Editing an antibody Fv against ferredoxin

The target is ferredoxin: MIKYNILHYKEDCISCGACAAICPDFWEMDEEGMAHLKESHKVEDHWERQINSEDSRARNQEAAEACPVNIIKLQKID

The starting Fv, with VH and VL each numbered sequentially: VH: QVQLVQSGAEVKKPGASVKVSCKASGYTFKRALYNWMRQAPGQGLEWMGWIFAYNRETKYADKFQGRVTFTLDTSISTAYMELSRLRSDDTAVYYCARHAELKPAFGYWGQGTLVTVSS VL: DVVMTQSPLSLPVTLGQPASISCRSSQSLLSSSGARRLHWYLQKPGQSPQLLIYKASKRDSGVPDRFSGSGSGTDFTLKISRVEAEDVGVYYCMQNYKMTVTFGQGTKLEIK

Folding the sequences together gives this model.
Amino acid sequence: MIKYNILHYKEDCISCGACAAICPDFWEMDEEGMAHLKESHKVEDHWERQINSEDSRARNQEAAEACPVNIIKLQKID
Amino acid sequence: QVQLVQSGAEVKKPGASVKVSCKASGYTFKRALYNWMRQAPGQGLEWMGWIFAYNRETKYADKFQGRVTFTLDTSISTAYMELSRLRSDDTAVYYCARHAELKPAFGYWGQGTLVTVSS
Amino acid sequence: DVVMTQSPLSLPVTLGQPASISCRSSQSLLSSSGARRLHWYLQKPGQSPQLLIYKASKRDSGVPDRFSGSGSGTDFTLKISRVEAEDVGVYYCMQNYKMTVTFGQGTKLEIK
């Protein structure tokens, strides 16, 4: 089973909209124009959500690679 | 190192167009919004808009809507700003800039391109 | 549209003394997540602007700790605790909260 943690440093979002356009099942733009990771919870200075499929990993990896401020991270969970 | 290197100074007549280039190096070209600013002699900074290299989406400041066009050539890692129907009050130094990683502010600036509009 | 108003526009300062620059926005720049989308730049004579402070109070890499920023909603301040000769130039505040970018008019700091 593939397990990853998605981390999002929402405070640093520049409102480009790429993550929500690429991966709308996971990302939405809130009423302030900031990207938000759906079904995530705040941990210290970022938001987290666990995923466990290769399809989810690949789609979120594309969103992470498009982020111009590099605030979307994928961390493998052992 | 991340660098933004702009094209050289231009002299134009009123009614003409100008195209300023901004060549990027030291990072992945497509993962950036390339912002454009200008600064008239002795004046402050004015934002013109951005182009997102990932998907070519653009945002133009209202003042420049209809006169400015942002484009890209990904094969040479270069962003362009074209301003049309030039007037004498378009005389300014034009800058490209992008955000630093993990910072929602412009961390990298080109050296500037002076565009002079005179008859 | 968000209007950014700086004061003073001209700031002569004695070397080694403190300086303070004010920036006011026409709308709040505080997001619901607590981020303040107000940034400060210095443009030294003949140079491109350089980032000093981001998110109202965070120093960019390499910026001396004599520079500090504060504020929250609409009123922001940049302070220099002891002005040095290398601090000469024009200081700009910038907002990027409302999907557009607006700069203040600039504050010219010079040694008197």
């Amino acid at each position: 089973m593939i397990k990853y943690n998605i981390l999002h440093y929402k405070e640093d979002c520049i409102s480009c909209g790429a993550c929500a356009a690429i991966c709308p099942d996971f990302w939405e733009m809130d009423e302030e124009g900031m990207a938000h990771l759906k079904e995530s919870h705040k941990v210290e200075d970022h938001w987290e959500r666990q995923i466990n499929s290769e399809d989810s990993r690949a789609r979120n990896q594309e969103a992470a690679e498009a982020c111009p401020v590099n605030i979307i991270k994928l961390q493998k969970i052992d | 190192q991340v660098q933004l290197v702009q094209s050289g100074a231009e002299v134009k007549k009123p009614g003409a167009s100008v195209k300023v280039s901004c060549k990027a190096s030291g990072y992945t070209f497509k993962r950036a919004l390339y912002n454009w600013m200008r600064q008239a002699p002795g004046q402050g900074l004015e934002w013109m808009g951005w182009i997102f290299a990932y998907n070519r989406e653009t945002k133009y400041a209202d003042k420049f809507q209809g006169r400015v066009t942002f484009t890209l050539d990904t094969s040479i890692s270069t962003a362009y700003m074209e301003l049309s129907r030039l007037r004498s009050d378009d005389t300014a130094v034009y800058y490209c800039a992008r955000h630093a990683e993990l910072k929602p502010a412009f961390g990298y600036w080109g050296q500037g391109t002076l565009v002079t509009v005179s008859s | 549209d968000v209007v950014m108003t700086q004061s003073p526009l001209s700031l002569p300062v004695t070397l080694g003394q403190p300086a303070s620059i004010s920036c006011r926005s026409s709308q709040s720049l505080l997001s619901s997540s607590g981020a303040r989308r107000l940034h400060w730049y210095l443009q030294k004579p003949g140079q491109s602007p350089q980032l000093l402070i981001y998110k109202a109070s965070k120093r960019d890499s390499g910026v001396p700790d004599r520079f500090s920023g504060s504020g929250s909603g609409t009123d922001f301040t940049l302070k220099i605790s002891r002005v040095e000769a290398e601090d000469v130039g024009v200081y700009y505040c910038m907002q990027n909260y409302k999907m557009t970018v607006t700069f203040g008019q600039g504050t010219k700091l010079e040694i008197k």

All structures and effects described here come from computation, and none was measured in an experiment.

1. VH H99F on the binder leaves predicted binding about level with the starting design. Histidine and phenylalanine both rest against target Ile14 and Val69, so either ring appears to suit this hydrophobic spot under CDR-H3. Some new VL contacts bring no clear benefit, and the starting Fv remains the working design.

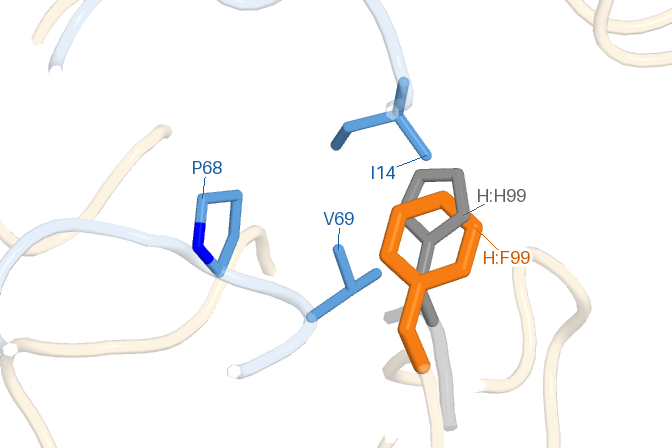
VH H99F beside target Ile14, Pro68 and Val69, with the old side chain in gray, the new one in orange and target residues in blue. Only one of the repeated predictions is pictured each time, with dashes for its possible hydrogen bonds; a bond that most other predictions lack is treated as absent in the text.

2. In the VL S33E variant, predicted recognition of the target improves over the working design. The serine in CDR-L1 only grazes the surface. Glutamate reaches target Lys10, Glu11 and Trp47, forming a salt bridge with Lys42 and a hydrogen bond to Trp47. Its extra length and negative charge probably let it use partners that serine cannot. The edit is kept.

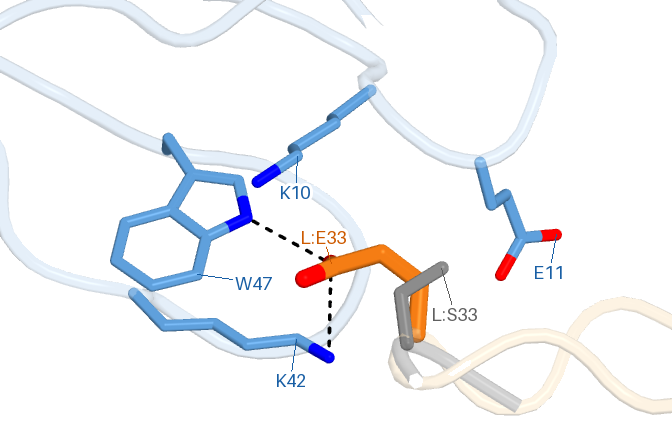
VL S33E with target Lys10, Glu11, Lys42 and Trp47.

3. When introduced together, VH E101D/VL S31N are predicted to improve binding. In CDR-H3, the shorter aspartate stays against target Asn70 and adds a hydrogen bond to it. In CDR-L1, asparagine replaces a barely engaged serine, bonding to the backbone of target Glu11 and touching Met34. Either new hydrogen bond could help, and this round cannot separate them. Both edits enter the working design.

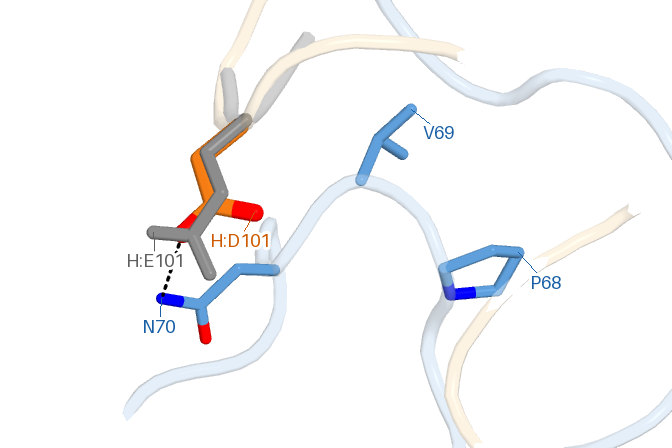
VH E101D with target Pro68, Val69 and Asn70.

4. With VH R31S/K103F, modelled binding is down against the working design. VH Arg31 in CDR-H1 lies along target Glu65, Ala66 and Cys67 and bonds to the Cys67 backbone, whereas serine hardly reaches this stretch. VH Asp101 also trades its side-chain hold on target Asn70 for a backbone bond. VH position 103 makes little contact as either residue, so losing the arginine is the likelier cause. Neither edit is kept.

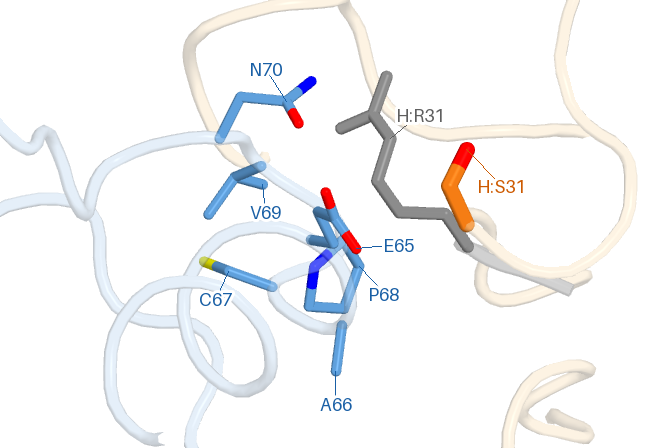
VH R31S with the target stretch from Glu65 to Asn70.

5. In the VH F52S/L102W variant, computed recognition is about equal to that of the working design. Serine gives up the CDR-H2 phenylalanine's contacts with target Cys16, Ala18 and Pro68. Tryptophan in CDR-H3 retains the backbone bond to target Val69 and the contact with Ile71, and extends to Tyr9 and Lys73. A loss at one site may offset a gain at the other. The working design stays as it is.

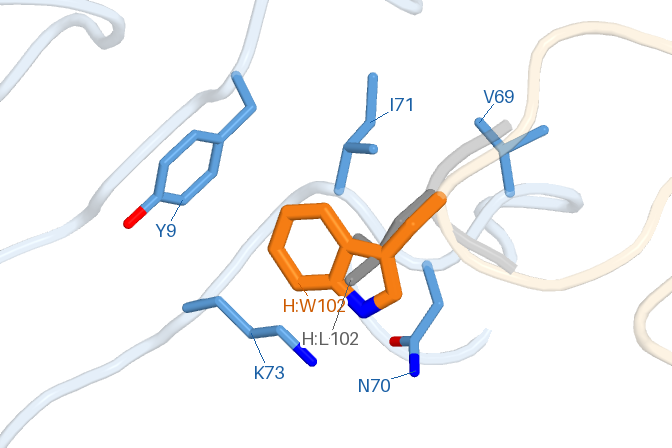
VH L102W with target Tyr9, Val69, Ile71 and Lys73.

6. Introduced alone, VH F52L improves predicted binding. Leucine still covers target Cys16 and Ala18 but no longer meets Pro68, so the contacts do not explain the gain. Possibly a smaller, nonaromatic hydrophobe sits more comfortably on this patch. The edit is carried forward.

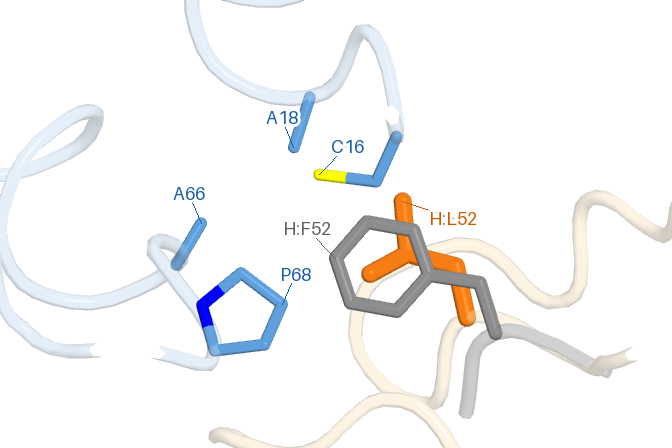
VH F52L with target Cys16, Ala18, Ala66 and Pro68.

7. VH L33Y/Y54P takes predicted binding below the working design. VH Leu33 spans target Ile14, Cys16 and Pro68; tyrosine keeps Ile14 and gains Val69 and a backbone bond to Pro68, but leaves Cys16. Proline at VH 54 touches target Ala66 and Pro68, giving up Ile22 and the hydrogen bond to Glu62, and it may also constrain CDR-H2. Either edit could be responsible, and both are dropped.

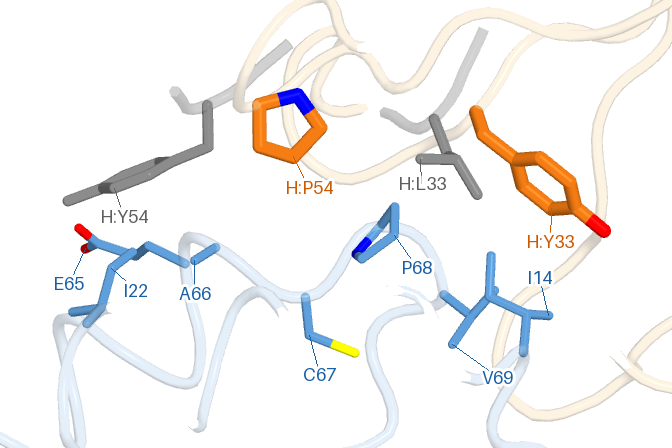
VH L33Y/Y54P with target Ile14, Ile22, Ala66, Pro68 and Val69.

8. In the VL Y97L variant, recognition is expected to roughly match the working design. The CDR-L3 tyrosine touches and hydrogen-bonds to target Glu32, while leucine makes no lasting contact, and neighboring VL Lys98 loses Glu32 too. These interactions seem to add little, perhaps because VL Ser32 also holds that glutamate. The tyrosine stays.

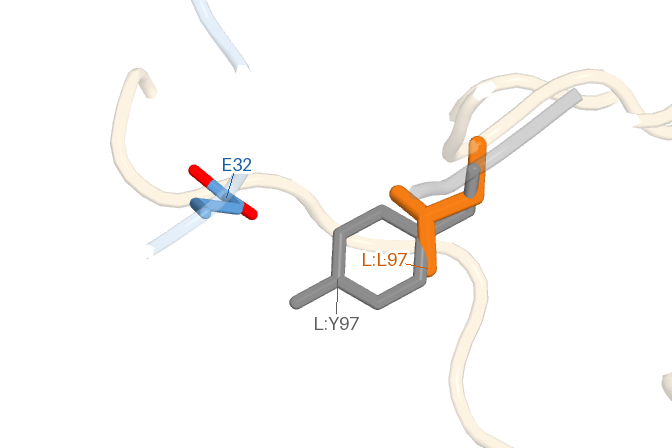
VL Y97L with target Glu32.

9. When placed in the working design, VL R37E is predicted to impair binding. The CDR-L1 arginine donates a hydrogen bond to the backbone of target Cys13, which a glutamate side chain cannot do. Negative charge may also be unwelcome near target Glu11. VH contacts with target Cys16 and Ala18 slip as well, and a new salt bridge from VL Glu33 to target Lys10 does not compensate. The edit is discarded.

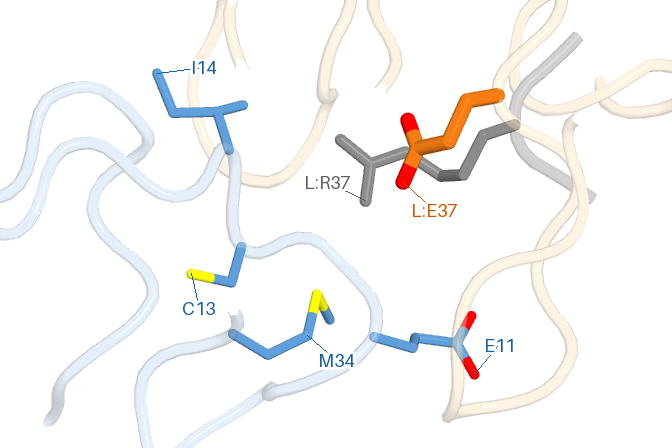
VL R37E with target Glu11, Cys13, Ile14 and Met34.

10. With VH L33A/VL R37M, computed binding is down relative to the working design. Alanine reaches only target Pro68, losing the leucine's contacts with Ile14 and Cys16. Methionine offers length but no donor for the target Cys13 backbone. Hydrogen bonds from VL Ser32 and VL Tyr97 to target Glu32 also disappear. Both edits plausibly cost something, and neither is retained.

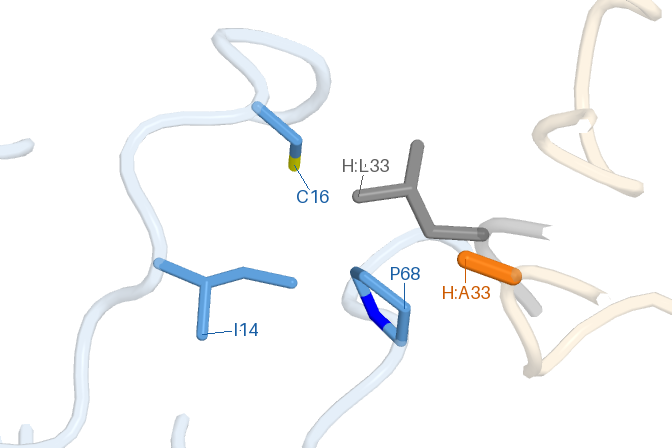
VH L33A with target Ile14, Cys16 and Pro68.

11. In the VH Y54W/VL K55Y variant, predicted recognition is far poorer than in the working design. Tryptophan still lies on target Ile22 and Ala66 but touches Glu62 without a hydrogen bond. In CDR-L2, tyrosine replaces the lysine's salt bridges to target Glu11 and Asp12 with hydrogen bonds, while VH Pro104 and VL Asn31 lose contacts nearby. Removing a positive charge from this acidic pair is a plausible cause, though it is not tested alone. Both edits are dropped.

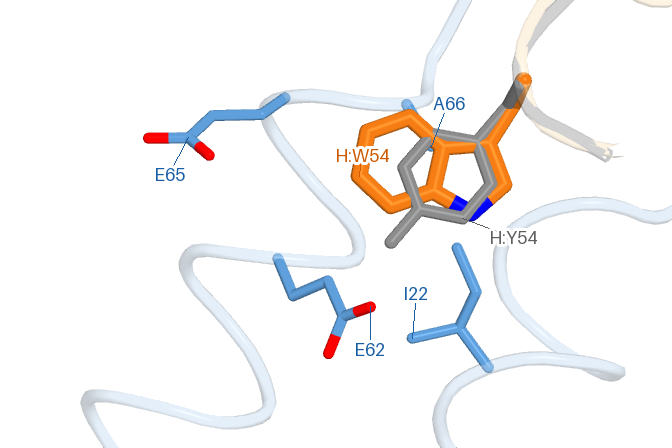
VH Y54W with target Ile22, Glu62, Glu65 and Ala66.

12. When introduced as a pair, VH L102Y/VL N31S improve modelled binding. Tyrosine preserves the backbone bond to target Val69 and exchanges the leucine's Ile71 contact for packing and hydrogen bonds with Asn70 and Lys73. The VL edit restores the original serine, giving up target Glu11 and Met34. The contacts point toward the tyrosine, whose ring and hydroxyl suit this polar patch, but its share is not isolated. Both edits join the working design.

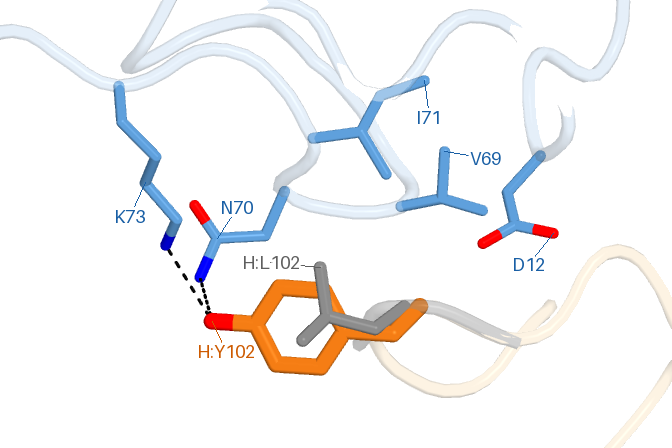
VH L102Y with target Val69, Asn70, Ile71 and Lys73.

13. VH Y102F/VL Y97L leaves predicted binding roughly flat. Phenylalanine loses the hydrogen bonds to target Asn70 and Lys73 but still lies against both, adds Tyr9 and Ile71, and keeps the Val69 backbone bond. Broader packing may make up for the missing hydroxyl. The VL leucine scarcely reaches target Glu32, much as in round 8. The working design is unchanged.

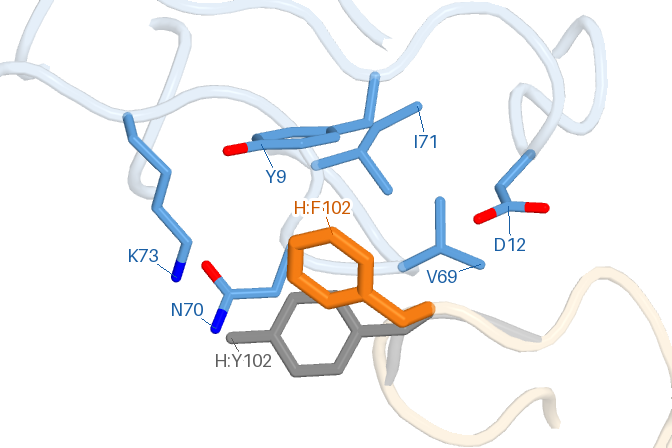
VH Y102F with target Tyr9, Val69, Asn70, Ile71 and Lys73.

14. In the VH A100K/Y102F variant, modelled recognition is on a par with the working design. VH position 100 only brushes target Val69 as alanine or lysine, so the new charge finds no partner on the target. Phenylalanine repeats its trade of hydrogen bonds for packing, again suggesting that the hydroxyl is dispensable. Neither edit is adopted.

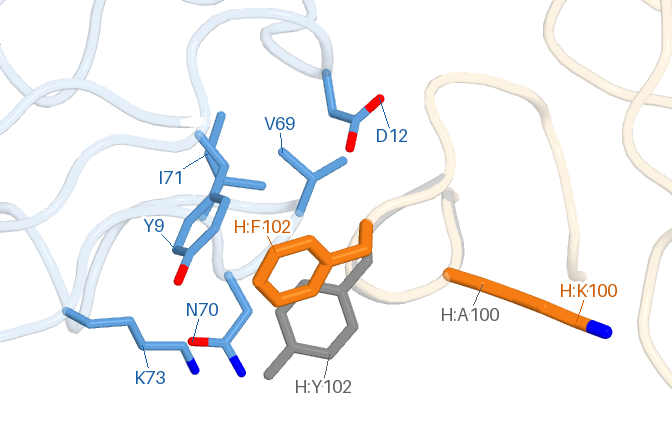
VH A100K/Y102F with target Tyr9, Asp12, Val69, Asn70, Ile71 and Lys73.

15. When added to the binder, VL L30I/S32N has little effect on predicted binding. VL position 30 has no stable target contact before or after. Asparagine at VL 32 keeps the backbone bond to target Glu32 and replaces the serine's side-chain bond with simple contact, an apparently tolerable exchange. The edits are not carried forward.

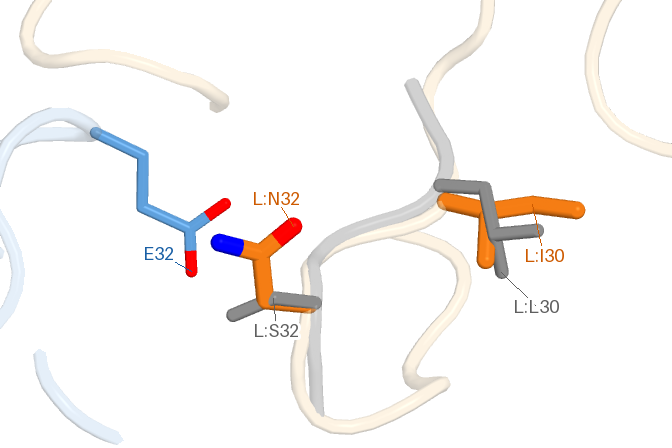
VL L30I/S32N with target Glu32.

16. With VH P104H/VL R37M, computed binding falls far below the working design. Histidine keeps the proline's contact with target Asp12, adds Ile14 and bonds to the Cys13 backbone, just as methionine loses the arginine's bond there. Meanwhile, VH Leu33 and VH Trp50 come away from target Cys16. Supplying the bond from another loop does not rescue this pair, and removing proline may also alter the shape of CDR-H3. Both edits are discarded.

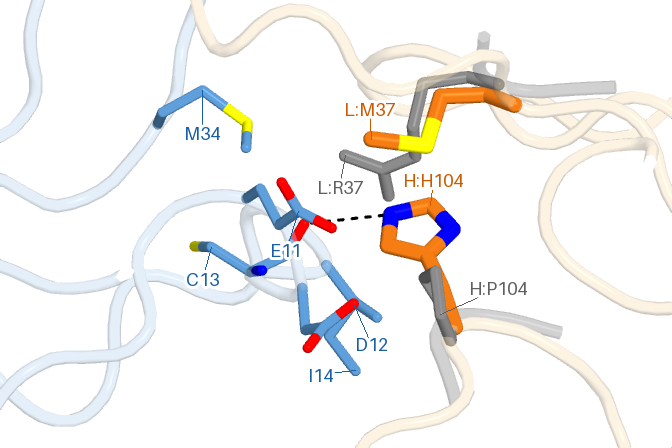
VH P104H/VL R37M with target Glu11, Asp12, Cys13, Ile14 and Met34.

17. In the VL Y97L variant of the current working design, predicted recognition is about the same. The tyrosine's hold on target Glu32 goes, along with the VL Lys98 contact there and a bond from VH Arg98 to the target Pro68 backbone. As in rounds 8 and 13, a visible hydrogen bond need not be an important one. The edit is not kept.

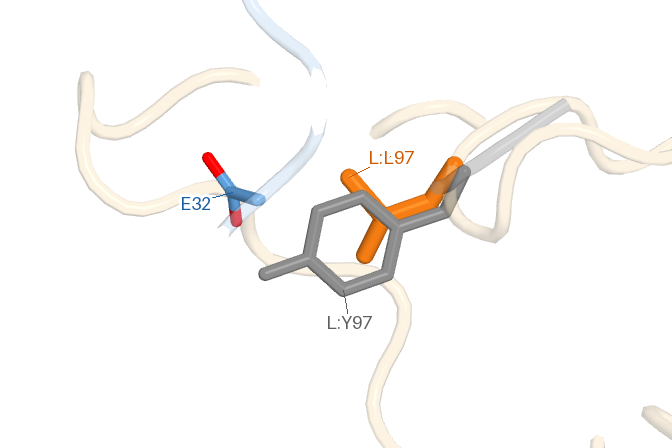
VL Y97L beside target Glu32.

18. When made together, VH R31P/L52V are expected to impair binding. Proline barely reaches target Glu65, where arginine was resting, and the shorter valine keeps Cys16 but loses Ala18. VH Trp50, Arg98 and Tyr102 also lose interactions, which suggests a wider shift in how VH sits. The two effects cannot be separated, and neither edit is kept.

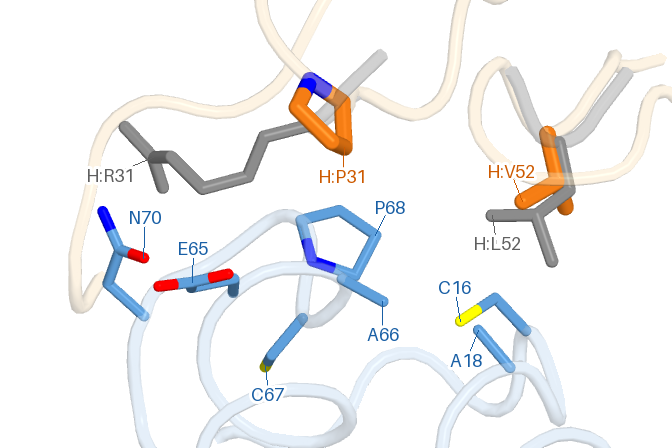
VH R31P/L52V with target Cys16, Ala18, Glu65, Ala66 and Pro68.

The best design overall is the one from round 12, which differs from the start by VH F52L/E101D/L102Y and VL S33E. It is predicted to bind far better than the starting Fv, and its interface is modelled with confidence.

Its sequence: VH: QVQLVQSGAEVKKPGASVKVSCKASGYTFKRALYNWMRQAPGQGLEWMGWILAYNRETKYADKFQGRVTFTLDTSISTAYMELSRLRSDDTAVYYCARHADYKPAFGYWGQGTLVTVSS VL: DVVMTQSPLSLPVTLGQPASISCRSSQSLLSSEGARRLHWYLQKPGQSPQLLIYKASKRDSGVPDRFSGSGSGTDFTLKISRVEAEDVGVYYCMQNYKMTVTFGQGTKLEIK

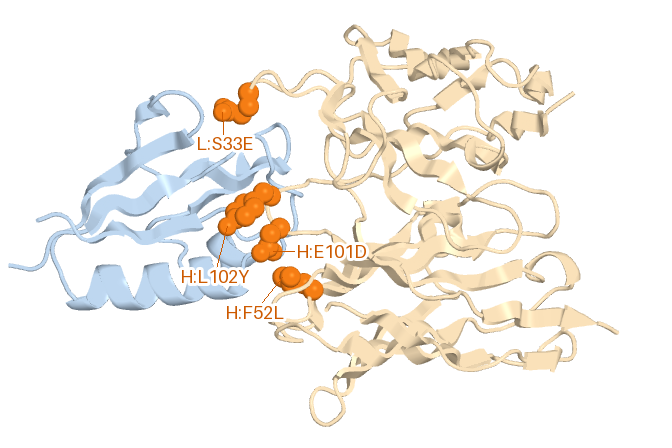
The whole final complex, with ferredoxin in pale blue, the binder in pale orange and side chains that differ from the start as orange spheres.

On the VL side, the predictions favor matching the target's local charge and polarity. That means glutamate at VL 33 for target Lys42 and Trp47, arginine at VL 37 for the Cys13 backbone, and lysine at VL 55 for Glu11 and Asp12. Single edits support the first two, while the lysine's role is inferred from a pair.

On the VH side, they favor medium-sized hydrophobes over target Ile14, Cys16, Ala18 and Pro68: leucine at VH 52 and, less certainly, at VH 33. Paired edits also point to aspartate at VH 101 for target Asn70, and an aromatic ring at VH 102 that reaches Lys73 while its backbone bonds to Val69. On similar evidence, VH Arg31, Tyr54 and Pro104 are worth preserving. VH 99 and 100 and VL 30, 32 and 97 appear to tolerate the replacements tried.

The predictions argue against reversing the charge at VL 37. With the caution that the other changes came in pairs, they also disfavor neutral residues at VL 37 or 55, short side chains at VH 31 or 33, and new prolines at VH 31 or 54.